# Fitting a helical minibinder to a DUF1579 protein

The target, a DUF1579 domain-containing protein from Bacteroidota: MKKMYTLALLAVGMLSFNANAQTEEEKAWMAYMTPGQQHQLLAEETGNWDCEMKFWMVPGAPPETYKSVADIKMVMGGRYQESRYSGSMMGMPFEGLSTVAYDNAAKKFISTWVDNMGTGMMVMYGNLSKDGKTITFNGEMTDPMTGKPCKVREVYTIVDKNTRKLEMFDTKDGKEVKSMEIVMKRRA

The starting minibinder, 67 residues long: SEEKEELKRKIRMALEMMDAESVKKLLHRLFGVEFDGDNIIINMTDQKSLDQLRYAVDFMLRFFGRR

The site is a methionine-rich surface of strands and loops. It includes the target's F55–P59 stretch, M89, M90 and M117, along with charged E64 and D170. The binder faces it mainly with its second and third helices and its tail.

All structures and outcomes here are computational predictions, not experimental measurements. Each candidate is built on and compared with the incumbent, the best design so far.

## Helix 3 and its neighbors

Q: Binder L30 grazes target V58 and E64, and M60 grazes target M57 and M90. R62 forms a salt bridge with target D170, while F64 rests against target M89, M90 and M117. What does L30W/M60R/R62L/F64P do?

A: It ranks far lower, with no reliable placement on the target. Proline probably disrupts helix 3, and leucine cannot keep the salt bridge, but no substitution is tested alone.

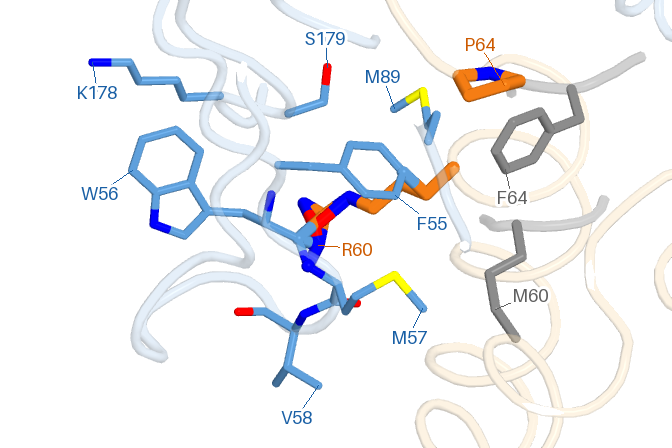
M60R and F64P near target F55, M57 and M89, with old side chains gray, new ones orange and target residues blue. In every panel, a dashed line is a polar contact in that particular model; the text goes by what most predictions agree on, which may be fewer bonds.

Q: Binder Q52 lies against target V58, and L61 against target M145. How does Q52L/L61I fare?

A: It is expected to enhance affinity and becomes the incumbent. L52 reaches target P59 as well as V58, and I61 keeps M145, though binder A56 loosens from target M57. Leucine plausibly suits that nonpolar loop better than glutamine does.

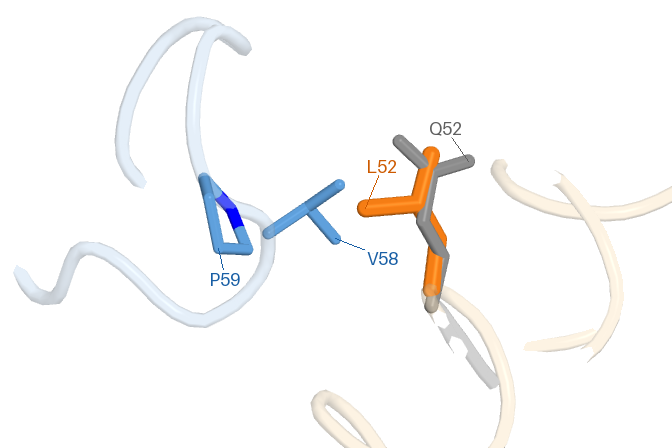
Q52L beside target V58 and P59.

Q: Binder L30 still grazes target V58 and E64, and R66 now leans on target M92. What follows from L30V/R66T?

A: The candidate is far inferior by the score, and its position is uncertain. Valine is less favorable than leucine in a helix, but the modest old contacts do not explain so large a drop.

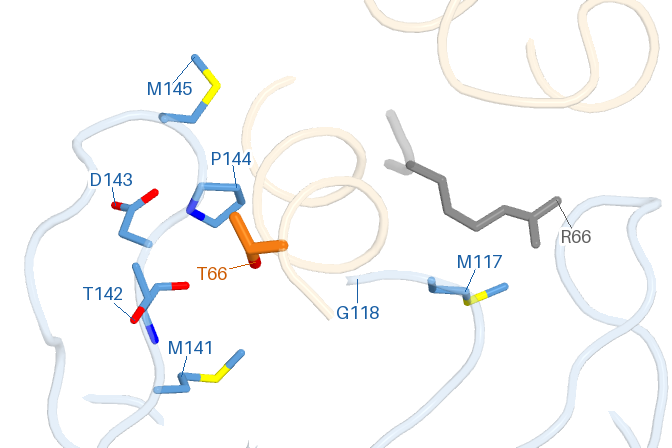
R66T, overlaid on the earlier pose, near target M117, P144 and M145.

## Helix 2 and the tail

Q: Binder S22 hydrogen-bonds to the target backbone at M90 and G91, and R29 pairs with target E64. R62 currently touches target P144, and R66 target M92. What about S22T/R29Q/R62F/R66Q?

A: It falls far below the incumbent, without a dependable pose. Removing the charge that meets E64 and crowding the serine's position are both possible costs.

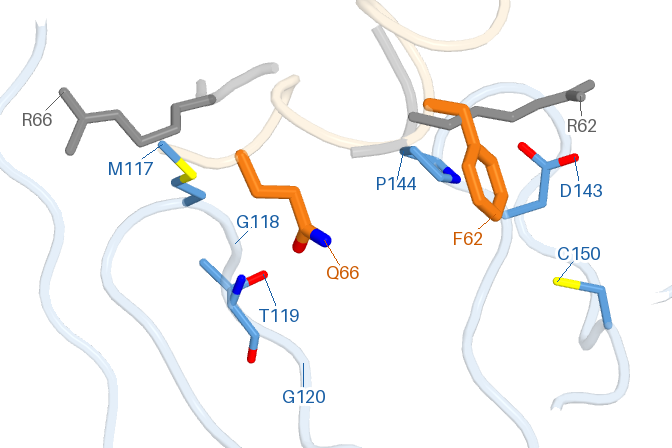
R62F and R66Q, overlaid on the earlier pose, near target M117, D143 and P144.

Q: Binder R29 bridges to target E64, and F31 contacts target V58. L30 brushes both, while A56 brushes target M57 and V58. How does R29M/L30Q/F31W/A56P compare?

A: A large reduction in affinity is expected, and no convincing complex emerges. A proline within helix 3 and the loss of the salt bridge are the likeliest causes.

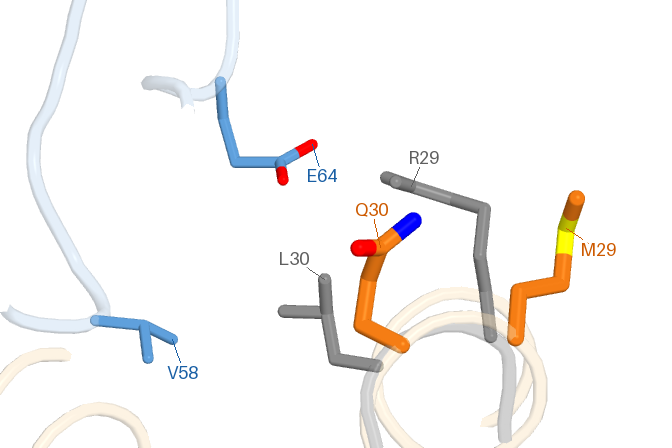
L30Q and R29M, overlaid on the earlier pose, beside target V58 and E64.

Q: Binder D19 and R66 touch target M92, L26 meets target M57, E64 and M90, and F31 meets target V58. What does D19N/L26T/F31L/R66P bring?

A: It ranks about level, so the incumbent stays. N19 and L31 keep their partners, while T26 and P66 make only glancing contact and binder L52 loses target P59. Closer packing by binder L30 and M60 may compensate.

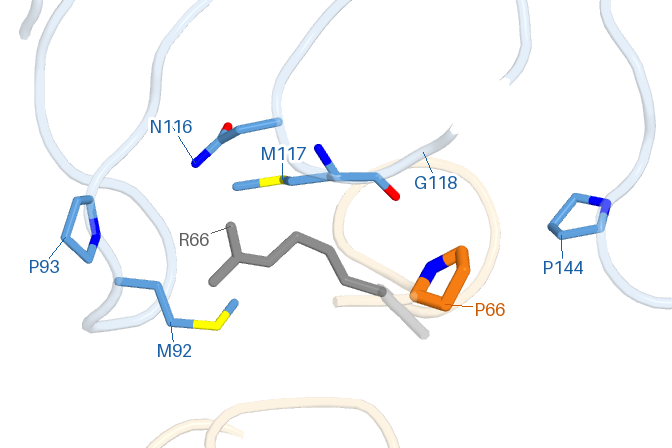
R66P near target M92, M117 and P144.

Q: Binder I61 sits against target M145, and R66 against target M92. What is the effect of I61K/R66T?

A: It ranks lower and has no trustworthy pose. Lysine may be a poor partner for methionine, although R66T has also appeared in an earlier setback.

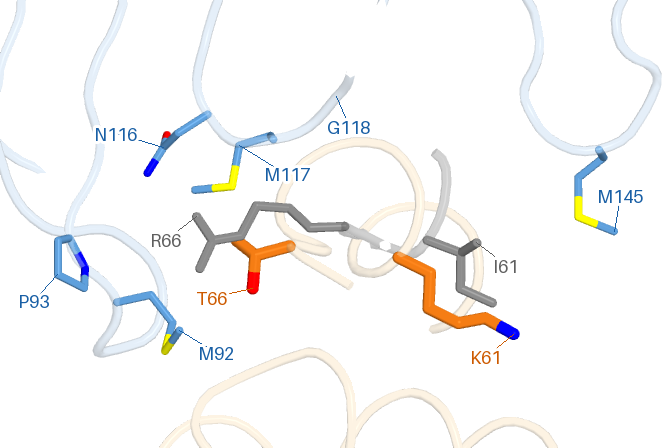
R66T and I61K near target M92, M117 and M145.

## Around the target's M57 and V58

Q: Binder D19 contacts target M92, F31 contacts target V58, and A56 only skims target M57 and V58. K48 has no lasting partner. Where does D19N/F31M/K48E/A56M land?

A: It is superior by the score, and all four substitutions carry forward. M56 now nestles against target M57 and V58, plausibly filling space that alanine leaves open. N19 adds target G91, M31 keeps V58, and E48 stays clear of the target. Binder L30 also settles onto V58, and Y55 gains a hydrogen bond to target D170.

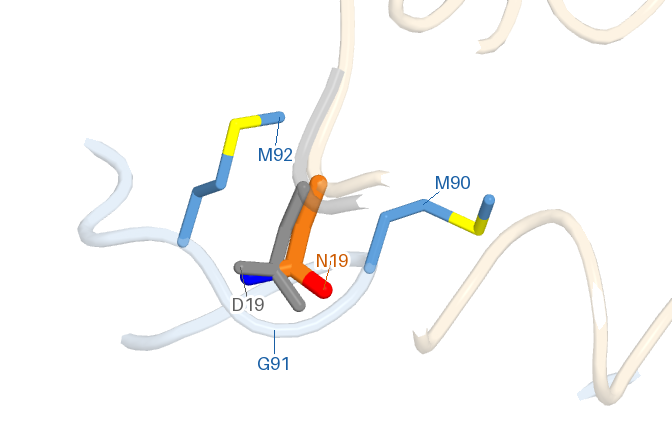
D19N beside target M90, G91 and M92.

Q: Binder L26 lies against target M57, E64 and M90, and I61 against target M145. What happens with L26V/I61F?

A: Affinity is expected to rise, making this the incumbent. V26 keeps E64 and M90, while binder L30 picks up M57. F61 has no steady partner here, so the contacts do not clearly explain the gain.

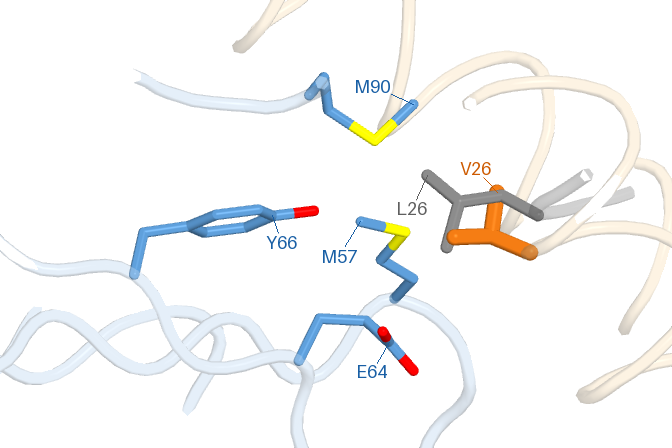
L26V among target M57, E64, Y66 and M90.

Q: Binder L30 now meets target M57, V58 and E64, and F63 meets target F55 and M168. R66 and R67 lie loosely near target M117. How does L30Q/F63Y/R66G/R67W do?

A: It ranks higher and takes over as incumbent. Q30 hydrogen-bonds to target E64 and the P62 backbone. Y63 keeps F55 and hydrogen-bonds to target S179. G66 makes a backbone-to-backbone hydrogen bond with M117, and W67 covers target M92 and M117.

The polar groups find partners, and glycine may let the tail bend into place, though the credit cannot be divided. L30Q also appears in the poorly ranked A56P candidate, so a substitution's company matters.

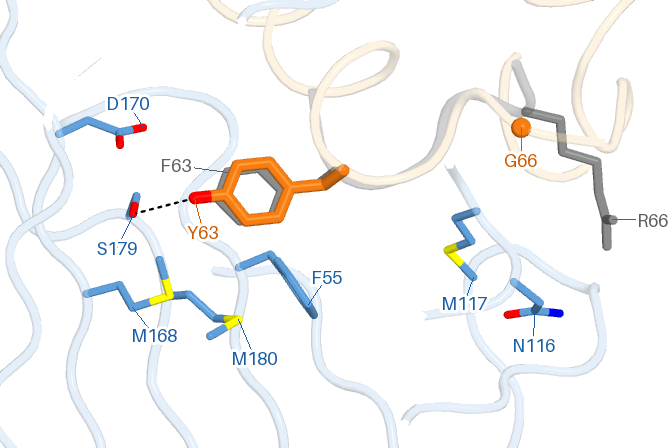
F63Y and R66G near target F55, M117 and S179.

## The aromatic face and its polar rim

Q: Binder S22 bonds to the target backbone at M90 and G91. F64 is surrounded by target F55, M57, M89, M90 and M117. What comes of S22V/F64W?

A: It is expected to reduce affinity sharply. V22 still touches M90 but has no hydroxyl for the hydrogen bonds. W64 only grazes M117, and binder Y63 loses F55, suggesting that the larger ring fits poorly.

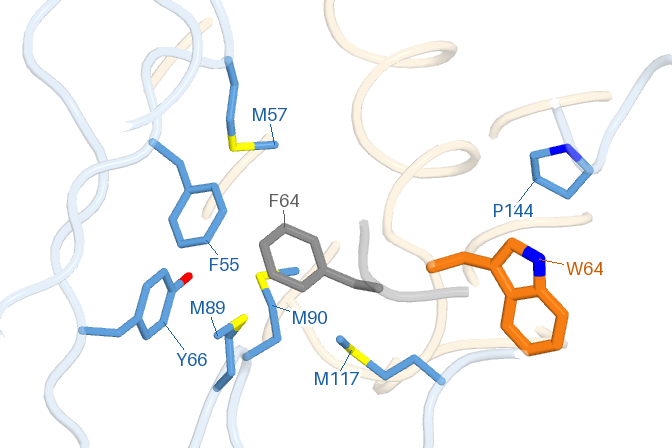
F64W near target F55, M57, M89, M90 and M117.

Q: Binder K10 has no steady partner, and Q30 bonds to target P62 and E64. F59 lies against target F55, W56, M57 and S179, and F61 now reaches target M145. What of K10Y/Q30R/F59H/F61M?

A: By the score it is far inferior, and its placement is unresolved. Smaller, more polar histidine may serve F59's largely nonpolar surroundings badly, though the other substitutions could contribute.

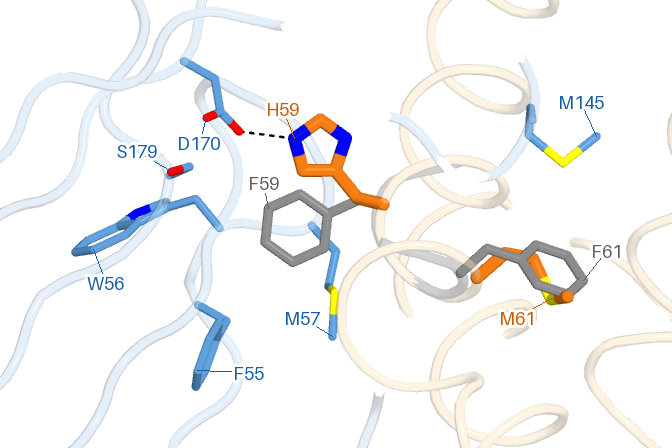
F59H and F61M near target F55, W56, M57 and M145.

Q: Binder L52 touches target V58, while R62 rests on target M141 and pairs with target D170. How does L52F/R62E rank?

A: Much lower, with no reliable pose. Glutamate puts a negative charge near D170, probably turning attraction into repulsion. The bulk of F52 may also matter.

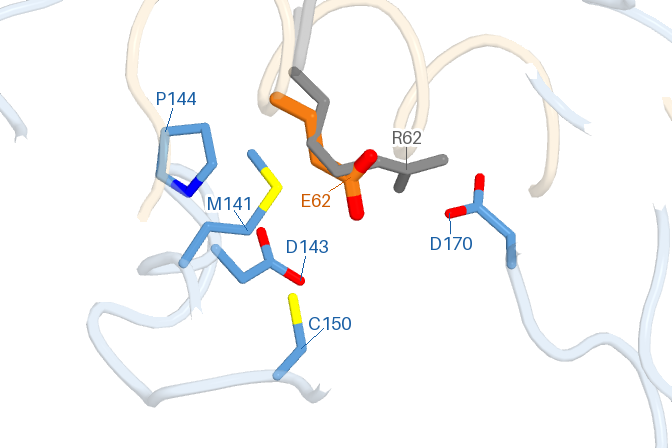
R62E, overlaid on the earlier pose, near target M141, P144 and D170.

Q: Binder V26 contacts target M57, E64 and M90, and Q30 bonds to target E64 and the P62 backbone. What does V26L/Q30R yield?

A: A steep fall in affinity is expected. Yet L26 keeps the same partners, and R30 keeps the P62 bond while forming a salt bridge with E64. Elsewhere, binder S22 loses its bond to target G91, and G66 its bond to target M117. The larger side chains may shift the whole binder.

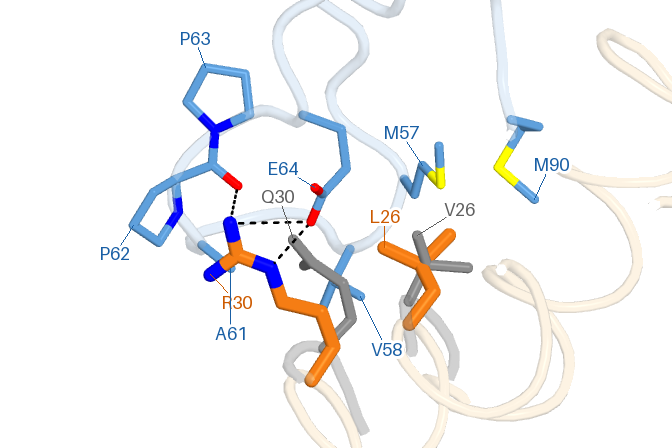
Q30R and V26L near target M57, P62, E64 and M90.

Q: Binder V23 skims target M90, and M60 skims target M57 and M90. F59 meets target F55, W56, M57 and S179, and R62 meets target M141 and D170. Where does V23I/F59L/M60L/R62W fall?

A: It ranks far lower, with no settled binding position. Losing both the ring at 59 and the charge at 62 likely outweighs the two conservative swaps.

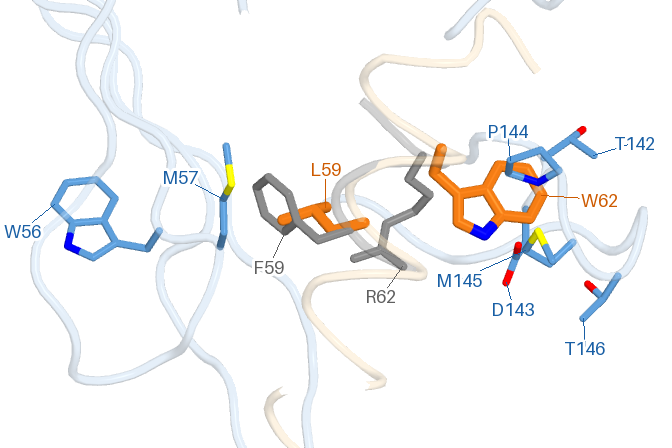
F59L and R62W, overlaid on the earlier pose, near target W56, M57 and P144.

Q: Binder Q30 bonds to target P62 and E64, and F64 sits among target F55, M57, M89, M90 and M117. What is the result of Q30Y/F64W?

A: It proves far inferior by the score. Y30 keeps both hydrogen bonds and adds packing, and W64 keeps its neighbors and adds target Y66. However, binder M31 and L52 lose target V58, and S22 loses its G91 bond. The bigger rings seem to gain local contact at the expense of the overall fit.

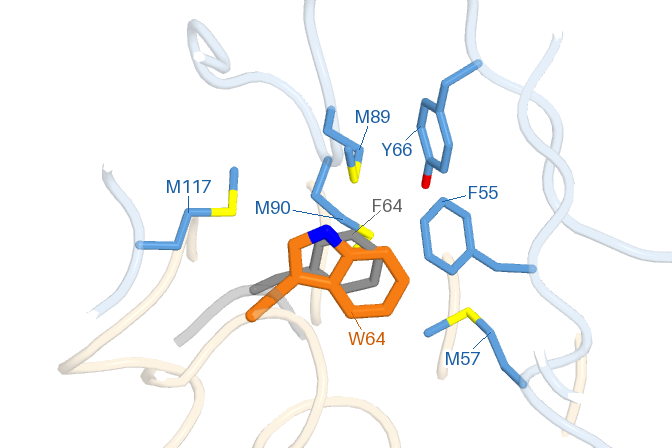
F64W among target F55, M57, Y66, M89, M90 and M117.

Q: Binder Y55 lies against target M57, P59 and K172, and R62 touches target M141 and bridges to D170. How does Y55F/R62L fare?

A: Affinity is expected to drop greatly, and the pose is uncertain. Phenylalanine preserves the ring, so suspicion falls on the lost salt bridge, although the missing hydroxyl cannot be excluded.

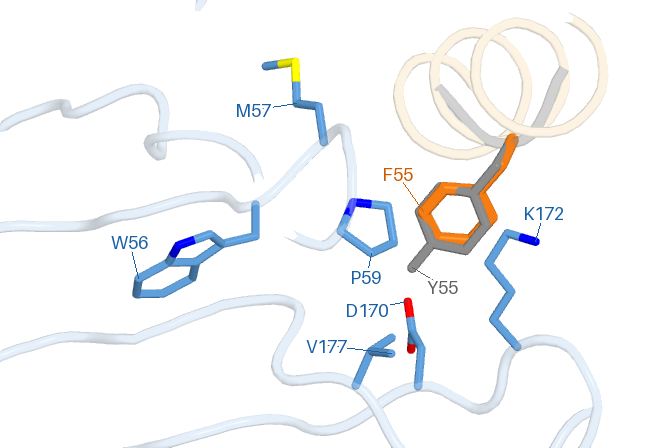
Y55F, overlaid on the earlier pose, near target M57, P59, D170 and K172.

## The whole interface

The best design is the incumbent formed by L30Q/F63Y/R66G/R67W, which also carries D19N/L26V/F31M/K48E/Q52L/A56M/L61F. It ranks far higher than the start, and its interface is predicted with confidence.

Its sequence: SEEKEELKRKIRMALEMMNAESVKKVLHRQMGVEFDGDNIIINMTDQESLDLLRYMVDFMFRYFGGW

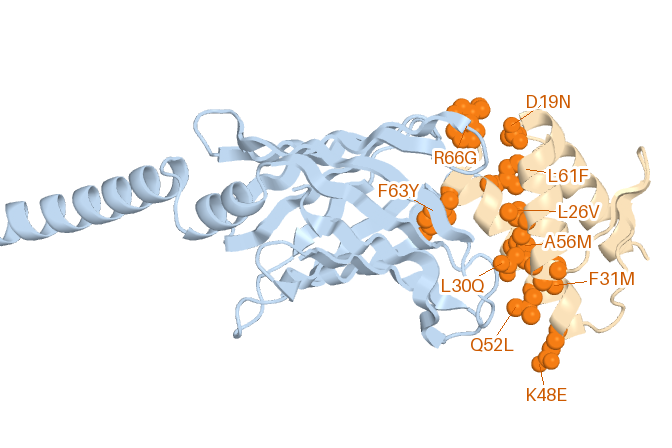
The final complex, with the target pale blue, the binder pale orange and side chains that differ from the start as orange spheres.

Because the substitutions come in groups, preferences at single positions remain inferences. The predictions favor an aromatic core on helix 3: F59 against target F55, W56 and M57, F64 among the target's methionines, and Y63 reaching target S179. Binder M31, L52, Y55 and M56 supply nonpolar cover for the target's M57–P59 loop. A flexible G66 and a large W67 suit the area around target M117.

At the rim, the predictions favor matched polar groups: binder S22 for the target's M90–G91 backbone, R29 and Q30 for target E64, and R62 for target D170, with compact V26 alongside. They disfavor proline within helix 3, tryptophan at 64, bulky residues at 30, and replacing F59 or either of those arginines. Extra contact at one position appears to be of little use when it loosens the rest of the interface.